Researcher: A tyrosine on a helix, followed by an arginine and a charged loop, marks this site on a DUF2835 family protein from Succinimonas. The binder is an antibody Fv.

The target, possibly a single domain of the protein, is: MANNILTFSVSLSAEEVLAMYRGDIRRVMVITDNGLRVDINAQHFMNFTTRQGIHGRFRIVLDSNNKLVRMEKIG

The starting Fv is: VH: EVQLVQSGAEVKKPGESLKISCKGSGYNFTIATMHWVRQAPGQRLEWMGSIPILFEYPAYNQKFKDRFVFSLDTSVSTAYLQISSLKAEDTAVYYCARSIPSGPDYWGQGTTVTVSS VL: DIQMTQSPSSVSASVGDRVTITCSASQGIKDKLNWYQQKPGKAPKLLIYHATTLQSGVPSRFSGSGSGTDFTLTISSLQPEDFATYYCQYSNLDPNTFGGGTKLEIK

Folding the sequences together gives this model.
């Protein structure tokens, strides 16, 4: 099974996180370190939520169909 | 395996108080929102309000701003609904339900409250 | 406050029928609409969220459509276990509103 590994930074403010709770933001577009645009369901970021928002470096693994297999915070 | 388990049925007299518990498991309790919903016998579902657990800022439906208090004990992944000065019209089934951003809702089994003299 | 008007309030149908239930919001709610099934003495069971997304484990005969103010739940071929009361819900952090319900009865 061939998988792509992509890394990126995310910085979502507390206001943007509240918009996720209201259902106004459901997807997060990120630009990976190698320049790809990736559109990720916001639910995958929720475990990294703080009162200050969502901030950090992330790694995703995509399967051969470009389906997200997992997401990890790496910094 | 998201589960919400509520405390058992209550039979009370007018003027008494009660506290219903709702224990969540199988999900990250802290990033969720807990909702409380009431259903009087033969009536529609009524949203009573919510408490987003990380922010702990409850919002109450205007109808339920008096005598109804939401609280949390995050150390045991539990939300509470406290009802004071019970009235006969508080006879209902009380549900907890949890939501997370961009995900489906899950419901507790309900707590039947009967208030009679 | 957003009002949710659900119709019909009841419907009589036979096994195998197509059944359609509608829900209207008093103002635009995008796709923030859930559909629930409730049987007597039981908690509501989520069928559809985000107006059109089928919940895991829900039979494919259930479908949801609509956005904005007008929403529809469709049961394509009614089964005996589908006789219940159905509710729509505007689902938000604050506020939330349930429709009045639609009782689906056996003919």

How do the two meet?

Modeller: All structures and outcomes here are computed, with effects on binding inferred from models of the complex and not measured. H: and L: mark the heavy and light chains, target residues have no prefix, and numbering is sequential along each chain. The heavy chain surrounds that tyrosine, Tyr21, and reaches Met46 and the loop from Thr49 to Arg51. The light chain faces Arg22, Gly23, Asp24 and Arg26.

Researcher: What does H:P101W do in CDR-H3?

Modeller: It is predicted to bind better than the starting design. The proline lies against Met20, Tyr21 and Met46, whereas the tryptophan keeps Met46 and reaches Arg26 and Gln43. Its broad ring probably covers these long side chains as a proline cannot. Elsewhere, L:Asn92 meets Arg22 and H:Ile31 leaves Met46. This becomes the parent sequence, the best so far, on which the next mutation is made.

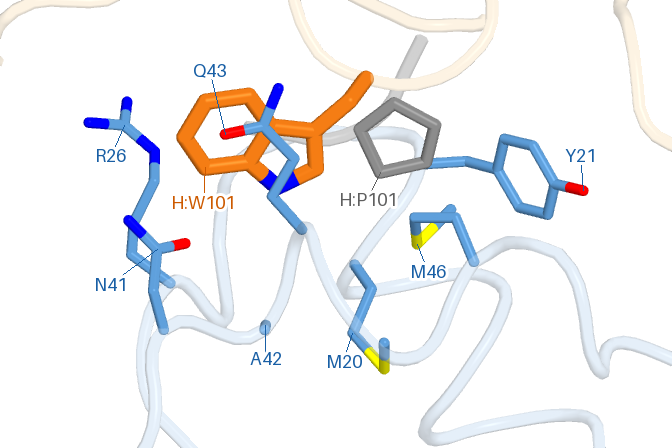
H:P101W among target residues including Met20, Tyr21, Arg26, Gln43 and Met46, with the old side chain gray, the new one orange and the target blue. Here and below, any dashes link polar atoms that lie close in one sampled model; the text counts only contacts that most of the models share.

Researcher: And L:N92R, in CDR-L3?

Modeller: That scores level with the parent sequence, so the asparagine stays. Both side chains rest against Arg22. The arginine adds a salt bridge to Asp24 but also puts its positive charge near Arg22, and the attraction and repulsion may cancel.

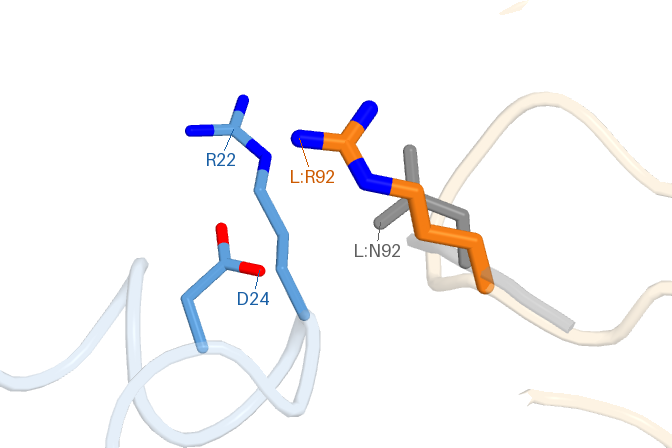
L:N92R with target Arg22 and Asp24.

Researcher: How does H:T33I fare in CDR-H1?

Modeller: This step scores above the parent sequence and is carried forward. The threonine has no stable contact with the target, while the isoleucine sits against Tyr21, which L:Leu93 no longer touches. Isoleucine is branched like threonine but longer and wholly nonpolar, which likely suits the aromatic ring.

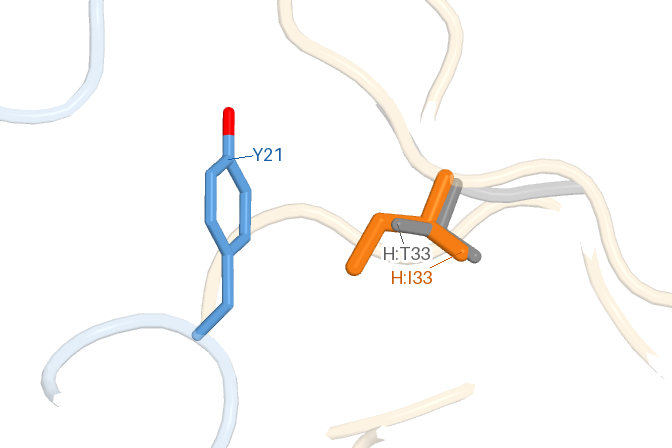
H:T33I with target Tyr21.

Researcher: What about H:I100E, next to the tryptophan?

Modeller: The mutant is predicted to bind worse, and the isoleucine is kept. H:Ile100 leans on Met46, but the glutamate only grazes Met46 and Tyr21. H:Ile31 shifts from Asn47 to Met46, and H:Phe55 gains contact with Val17 and Tyr21, without making up the loss. A carboxylate is costly to take out of water, and a methionine presumably offers it little in return.

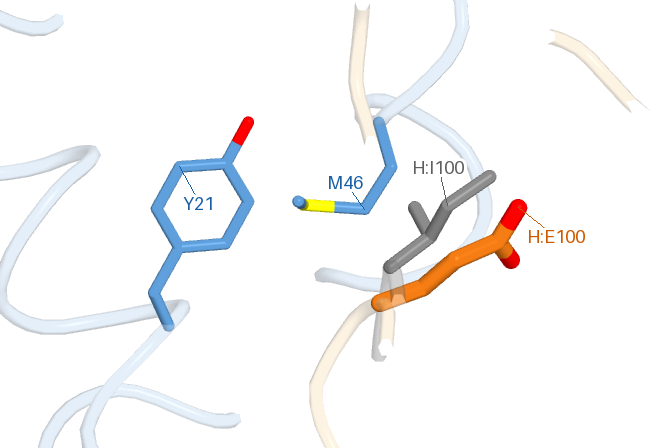
H:I100E with target Tyr21 and Met46.

Researcher: Back in CDR-L3, what comes of L:S91A?

Modeller: Predicted binding is essentially unchanged, and the serine remains. Either residue just brushes Arg22, so the hydroxyl seems to contribute little. H:Phe55 picks up Ala14, with no evident benefit.

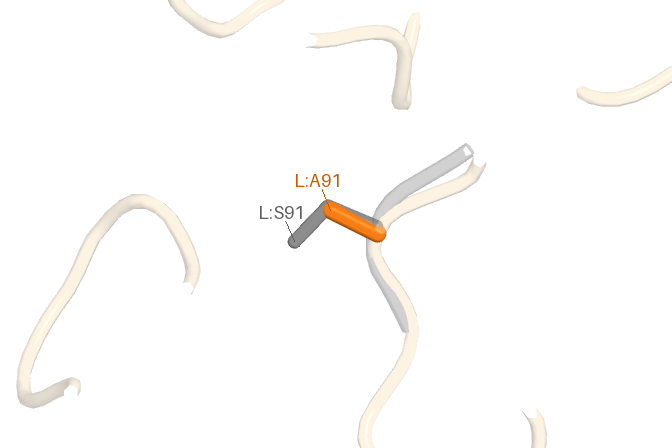
L:S91A, with no target residue near enough to be drawn.

Researcher: And L:K30S, in CDR-L1?

Modeller: It scores about the same as the parent sequence and is not adopted. The lysine forms a salt bridge with Asp24 in the starting design, but in the current parent it is only marginally in touch. The serine makes no lasting contact, so there is apparently little to lose.

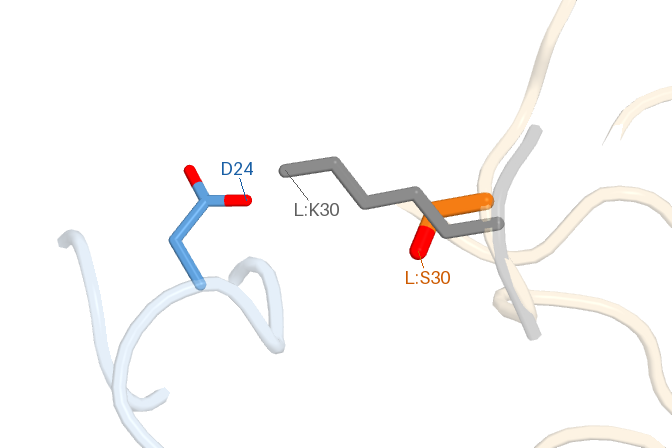
L:K30S with target Asp24.

Researcher: What happens with its neighbour, L:D31S?

Modeller: No real change in binding is predicted, so the aspartate stays. Its salt bridge with Arg26 gives way to a glancing contact from the serine. Meanwhile L:Lys30 pairs with Asp24, L:Lys32 settles against Arg22 and L:Leu93 reaches Leu18. These gains may compensate, or the original bridge may be worth little.

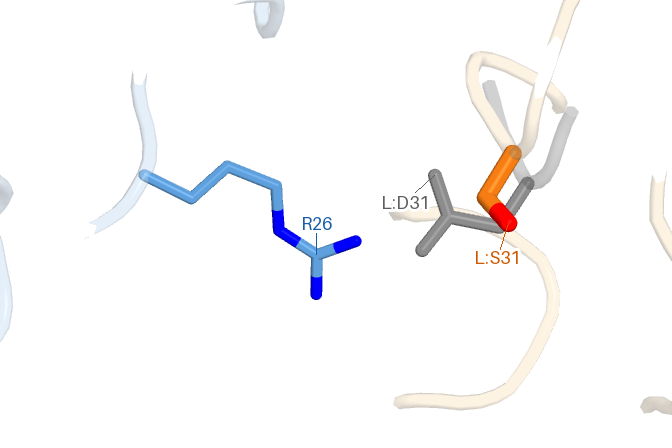
L:D31S with target Arg26.

Researcher: In CDR-H2, what does H:L54E do?

Modeller: The glutamate scores on a par with the leucine, which is retained. H:Leu54 lies along Thr49, Thr50 and Arg51, with a backbone hydrogen bond to Arg51. The glutamate still touches Thr50 and Arg51 and hydrogen-bonds to the Arg51 backbone, though no salt bridge appears. It loses Thr49, which H:Phe55 takes up along with Ala14 and Val17. This polar loop seems able to accommodate a charge.

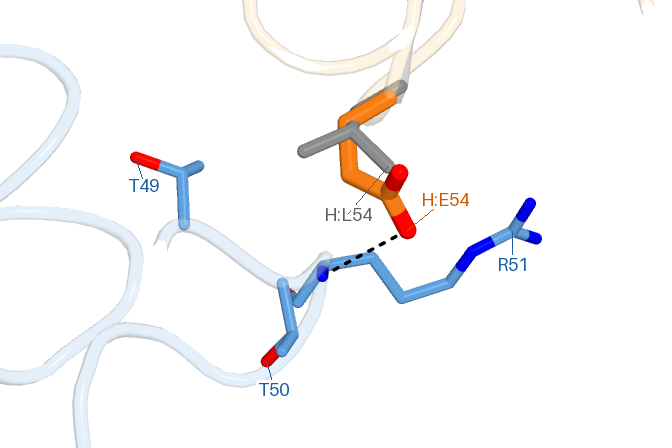
H:L54E with target Thr49, Thr50 and Arg51.

Researcher: What about L:K30R?

Modeller: It is predicted to bind about as well as the parent sequence, which stands. The arginine turns the lysine's faint contact with Asp24 into a salt bridge, but comes close to the positive Arg26. Those effects could offset each other. Since serine also scores alike here, the position may simply matter little.

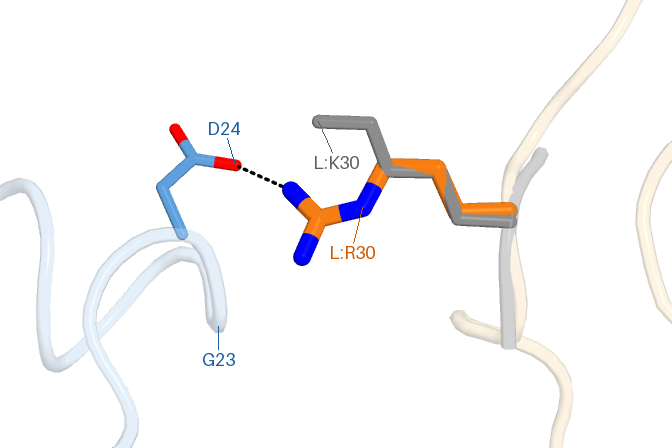
L:K30R with target Gly23 and Asp24.

Researcher: And H:Y57L, in CDR-H2?

Modeller: The score holds about steady, and the tyrosine stays. Neither side chain engages the target consistently in this comparison, which may be why the swap is tolerated. H:Leu54 loses its packing against Arg51 at no clear cost.

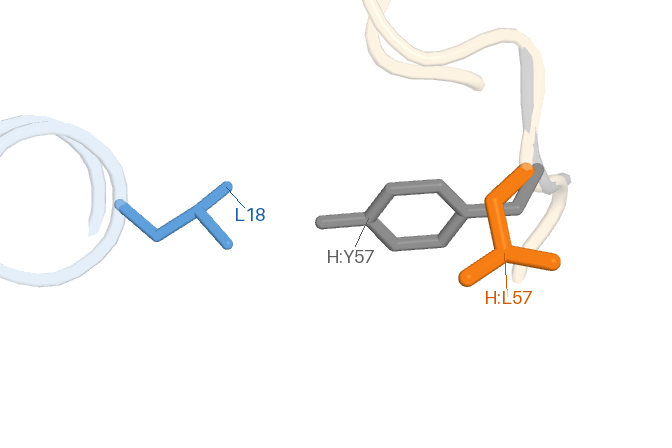
H:Y57L with target Leu18.

Researcher: How does H:I33R compare?

Modeller: This one scores below the parent sequence and is dropped. The isoleucine's contact with Tyr21 disappears, and the arginine finds no stable partner, although L:Leu93 returns to the ring. Arginine can stack on aromatic rings, but does not do so here. Taken with the threonine, this suggests the position prefers a compact hydrophobic side chain.

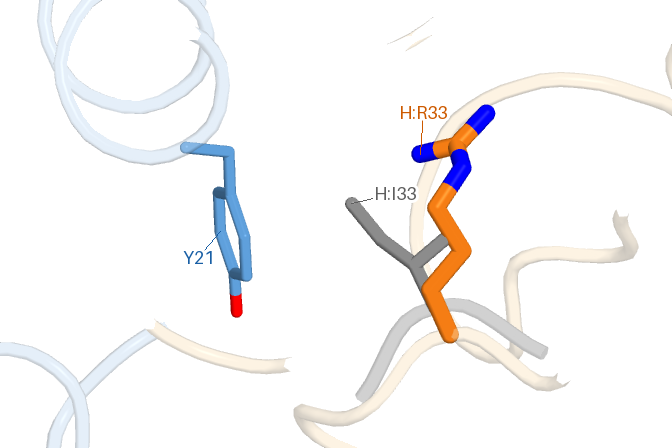
H:I33R with target Tyr21.

Researcher: What does H:L54F give?

Modeller: Binding is predicted to be much the same, so the leucine remains. The phenylalanine keeps Thr49 and the backbone hydrogen bond to Arg51, but trades packing against Thr50 and Arg51 for Leu18 and Tyr21. L:Leu93 also reaches Leu18. Leucine, glutamate and phenylalanine all keep a hydrogen bond to Arg51, which may matter more than the type of side chain.

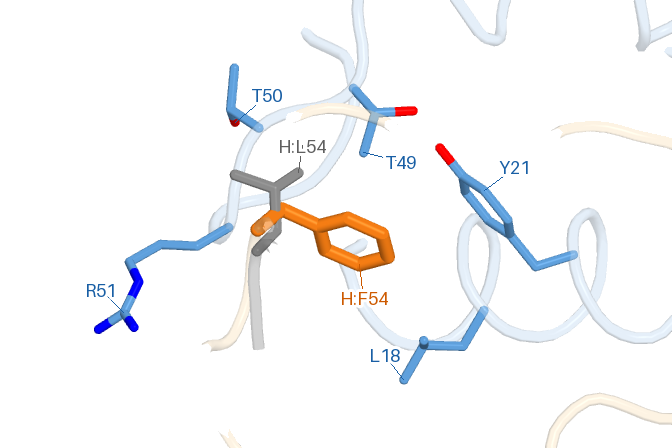
H:L54F with target Leu18, Tyr21, Thr49, Thr50 and Arg51.

Researcher: And H:W101E?

Modeller: That is predicted to bind far worse, and the tryptophan is kept. In this parent its ring spans Arg26, Ala42, Gln43 and Met46, while the glutamate holds only Gln43 and forms no salt bridge with Arg26. H:Ile31 gains Met46 and H:Phe55 gains Tyr21, without rescuing it. As with proline, the smaller side chain probably covers too little of this patch, and a charge near Met46 may add to the cost.

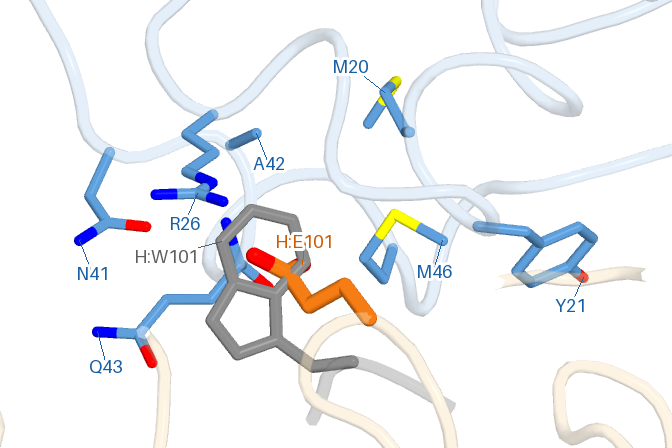
H:W101E among target residues including Arg26, Ala42, Gln43 and Met46.

Researcher: What is the effect of H:P52L, in CDR-H2?

Modeller: The leucine scores above the proline and enters the parent sequence. The proline has no dependable target contact, whereas the leucine reaches Tyr21, joining H:Ile33. Extra nonpolar cover for the ring is the likely reason, though removing a proline could also let the loop adjust.

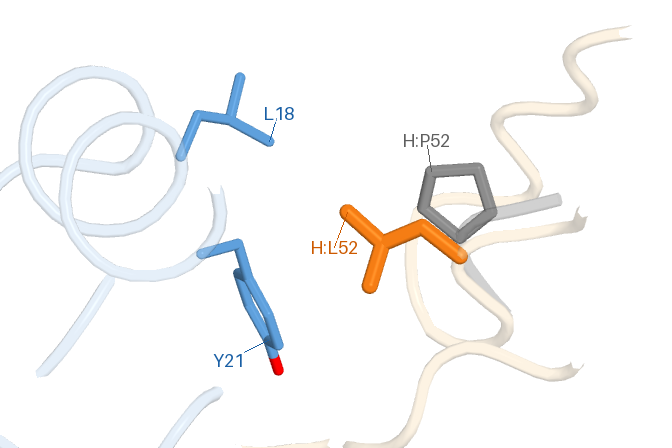
H:P52L with target Leu18 and Tyr21.

Researcher: What about L:K32H, in CDR-L1?

Modeller: It scores roughly even with the parent sequence, and the lysine stays. L:Lys32 hydrogen-bonds to the Arg22 backbone, rests on Gly23 and forms a salt bridge with Asp24. The histidine also rests on Gly23, but hydrogen-bonds to that residue's backbone and to Arg26. One set of polar contacts appears to substitute for the other.

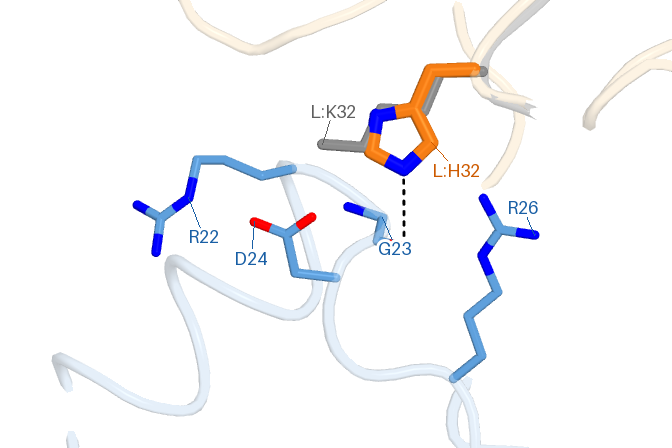
L:K32H with target Arg22, Gly23, Asp24 and Arg26.

Researcher: Which design comes out best overall?

Modeller: The one carrying H:P101W, H:T33I and H:P52L. It is predicted to bind far better than the starting design, and its interface is modelled with confidence.

Its sequence is: VH: EVQLVQSGAEVKKPGESLKISCKGSGYNFTIAIMHWVRQAPGQRLEWMGSILILFEYPAYNQKFKDRFVFSLDTSVSTAYLQISSLKAEDTAVYYCARSIWSGPDYWGQGTTVTVSS VL: DIQMTQSPSSVSASVGDRVTITCSASQGIKDKLNWYQQKPGKAPKLLIYHATTLQSGVPSRFSGSGSGTDFTLTISSLQPEDFATYYCQYSNLDPNTFGGGTKLEIK

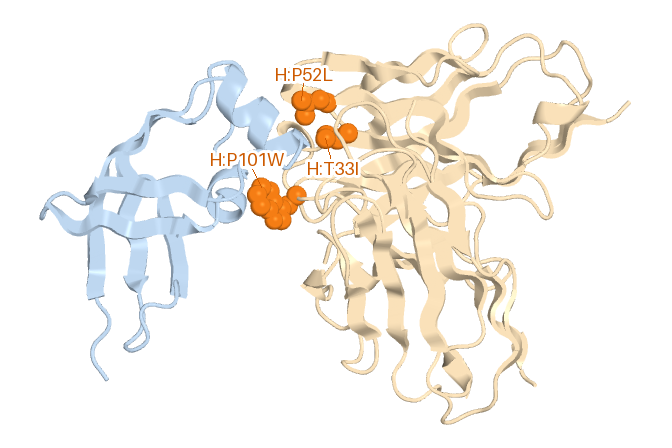
The whole final complex, with the target pale blue, the binder pale orange and the side chains that differ from the start as orange spheres.

Researcher: So what does this target want from a binder?

Modeller: The predictions favor nonpolar cover from the heavy chain. Tyr21 takes aliphatic side chains, H:Ile33 and H:Leu52, along with a backbone hydrogen bond from H:Ile31. Met46 suits the hydrophobic H:Ile100, and the patch it shares with Arg26, Ala42 and Gln43 suits a large aromatic, H:Trp101. H:Leu54 and H:Phe55 hold Arg51, with room for different side chains at H:54.

The light chain complements the charged loop, with L:Asp31 and L:His50 at Arg26, L:Lys32 at Asp24 and L:Leu93 against Arg22. None of the light-chain mutations clearly changes predicted binding, and the arginines that bridge to Asp24 also run into the like charge of Arg22 or Arg26. What the predictions say to avoid is trading the hydrophobic contacts for charged side chains, as with arginine at H:33 or glutamate at H:100 or H:101.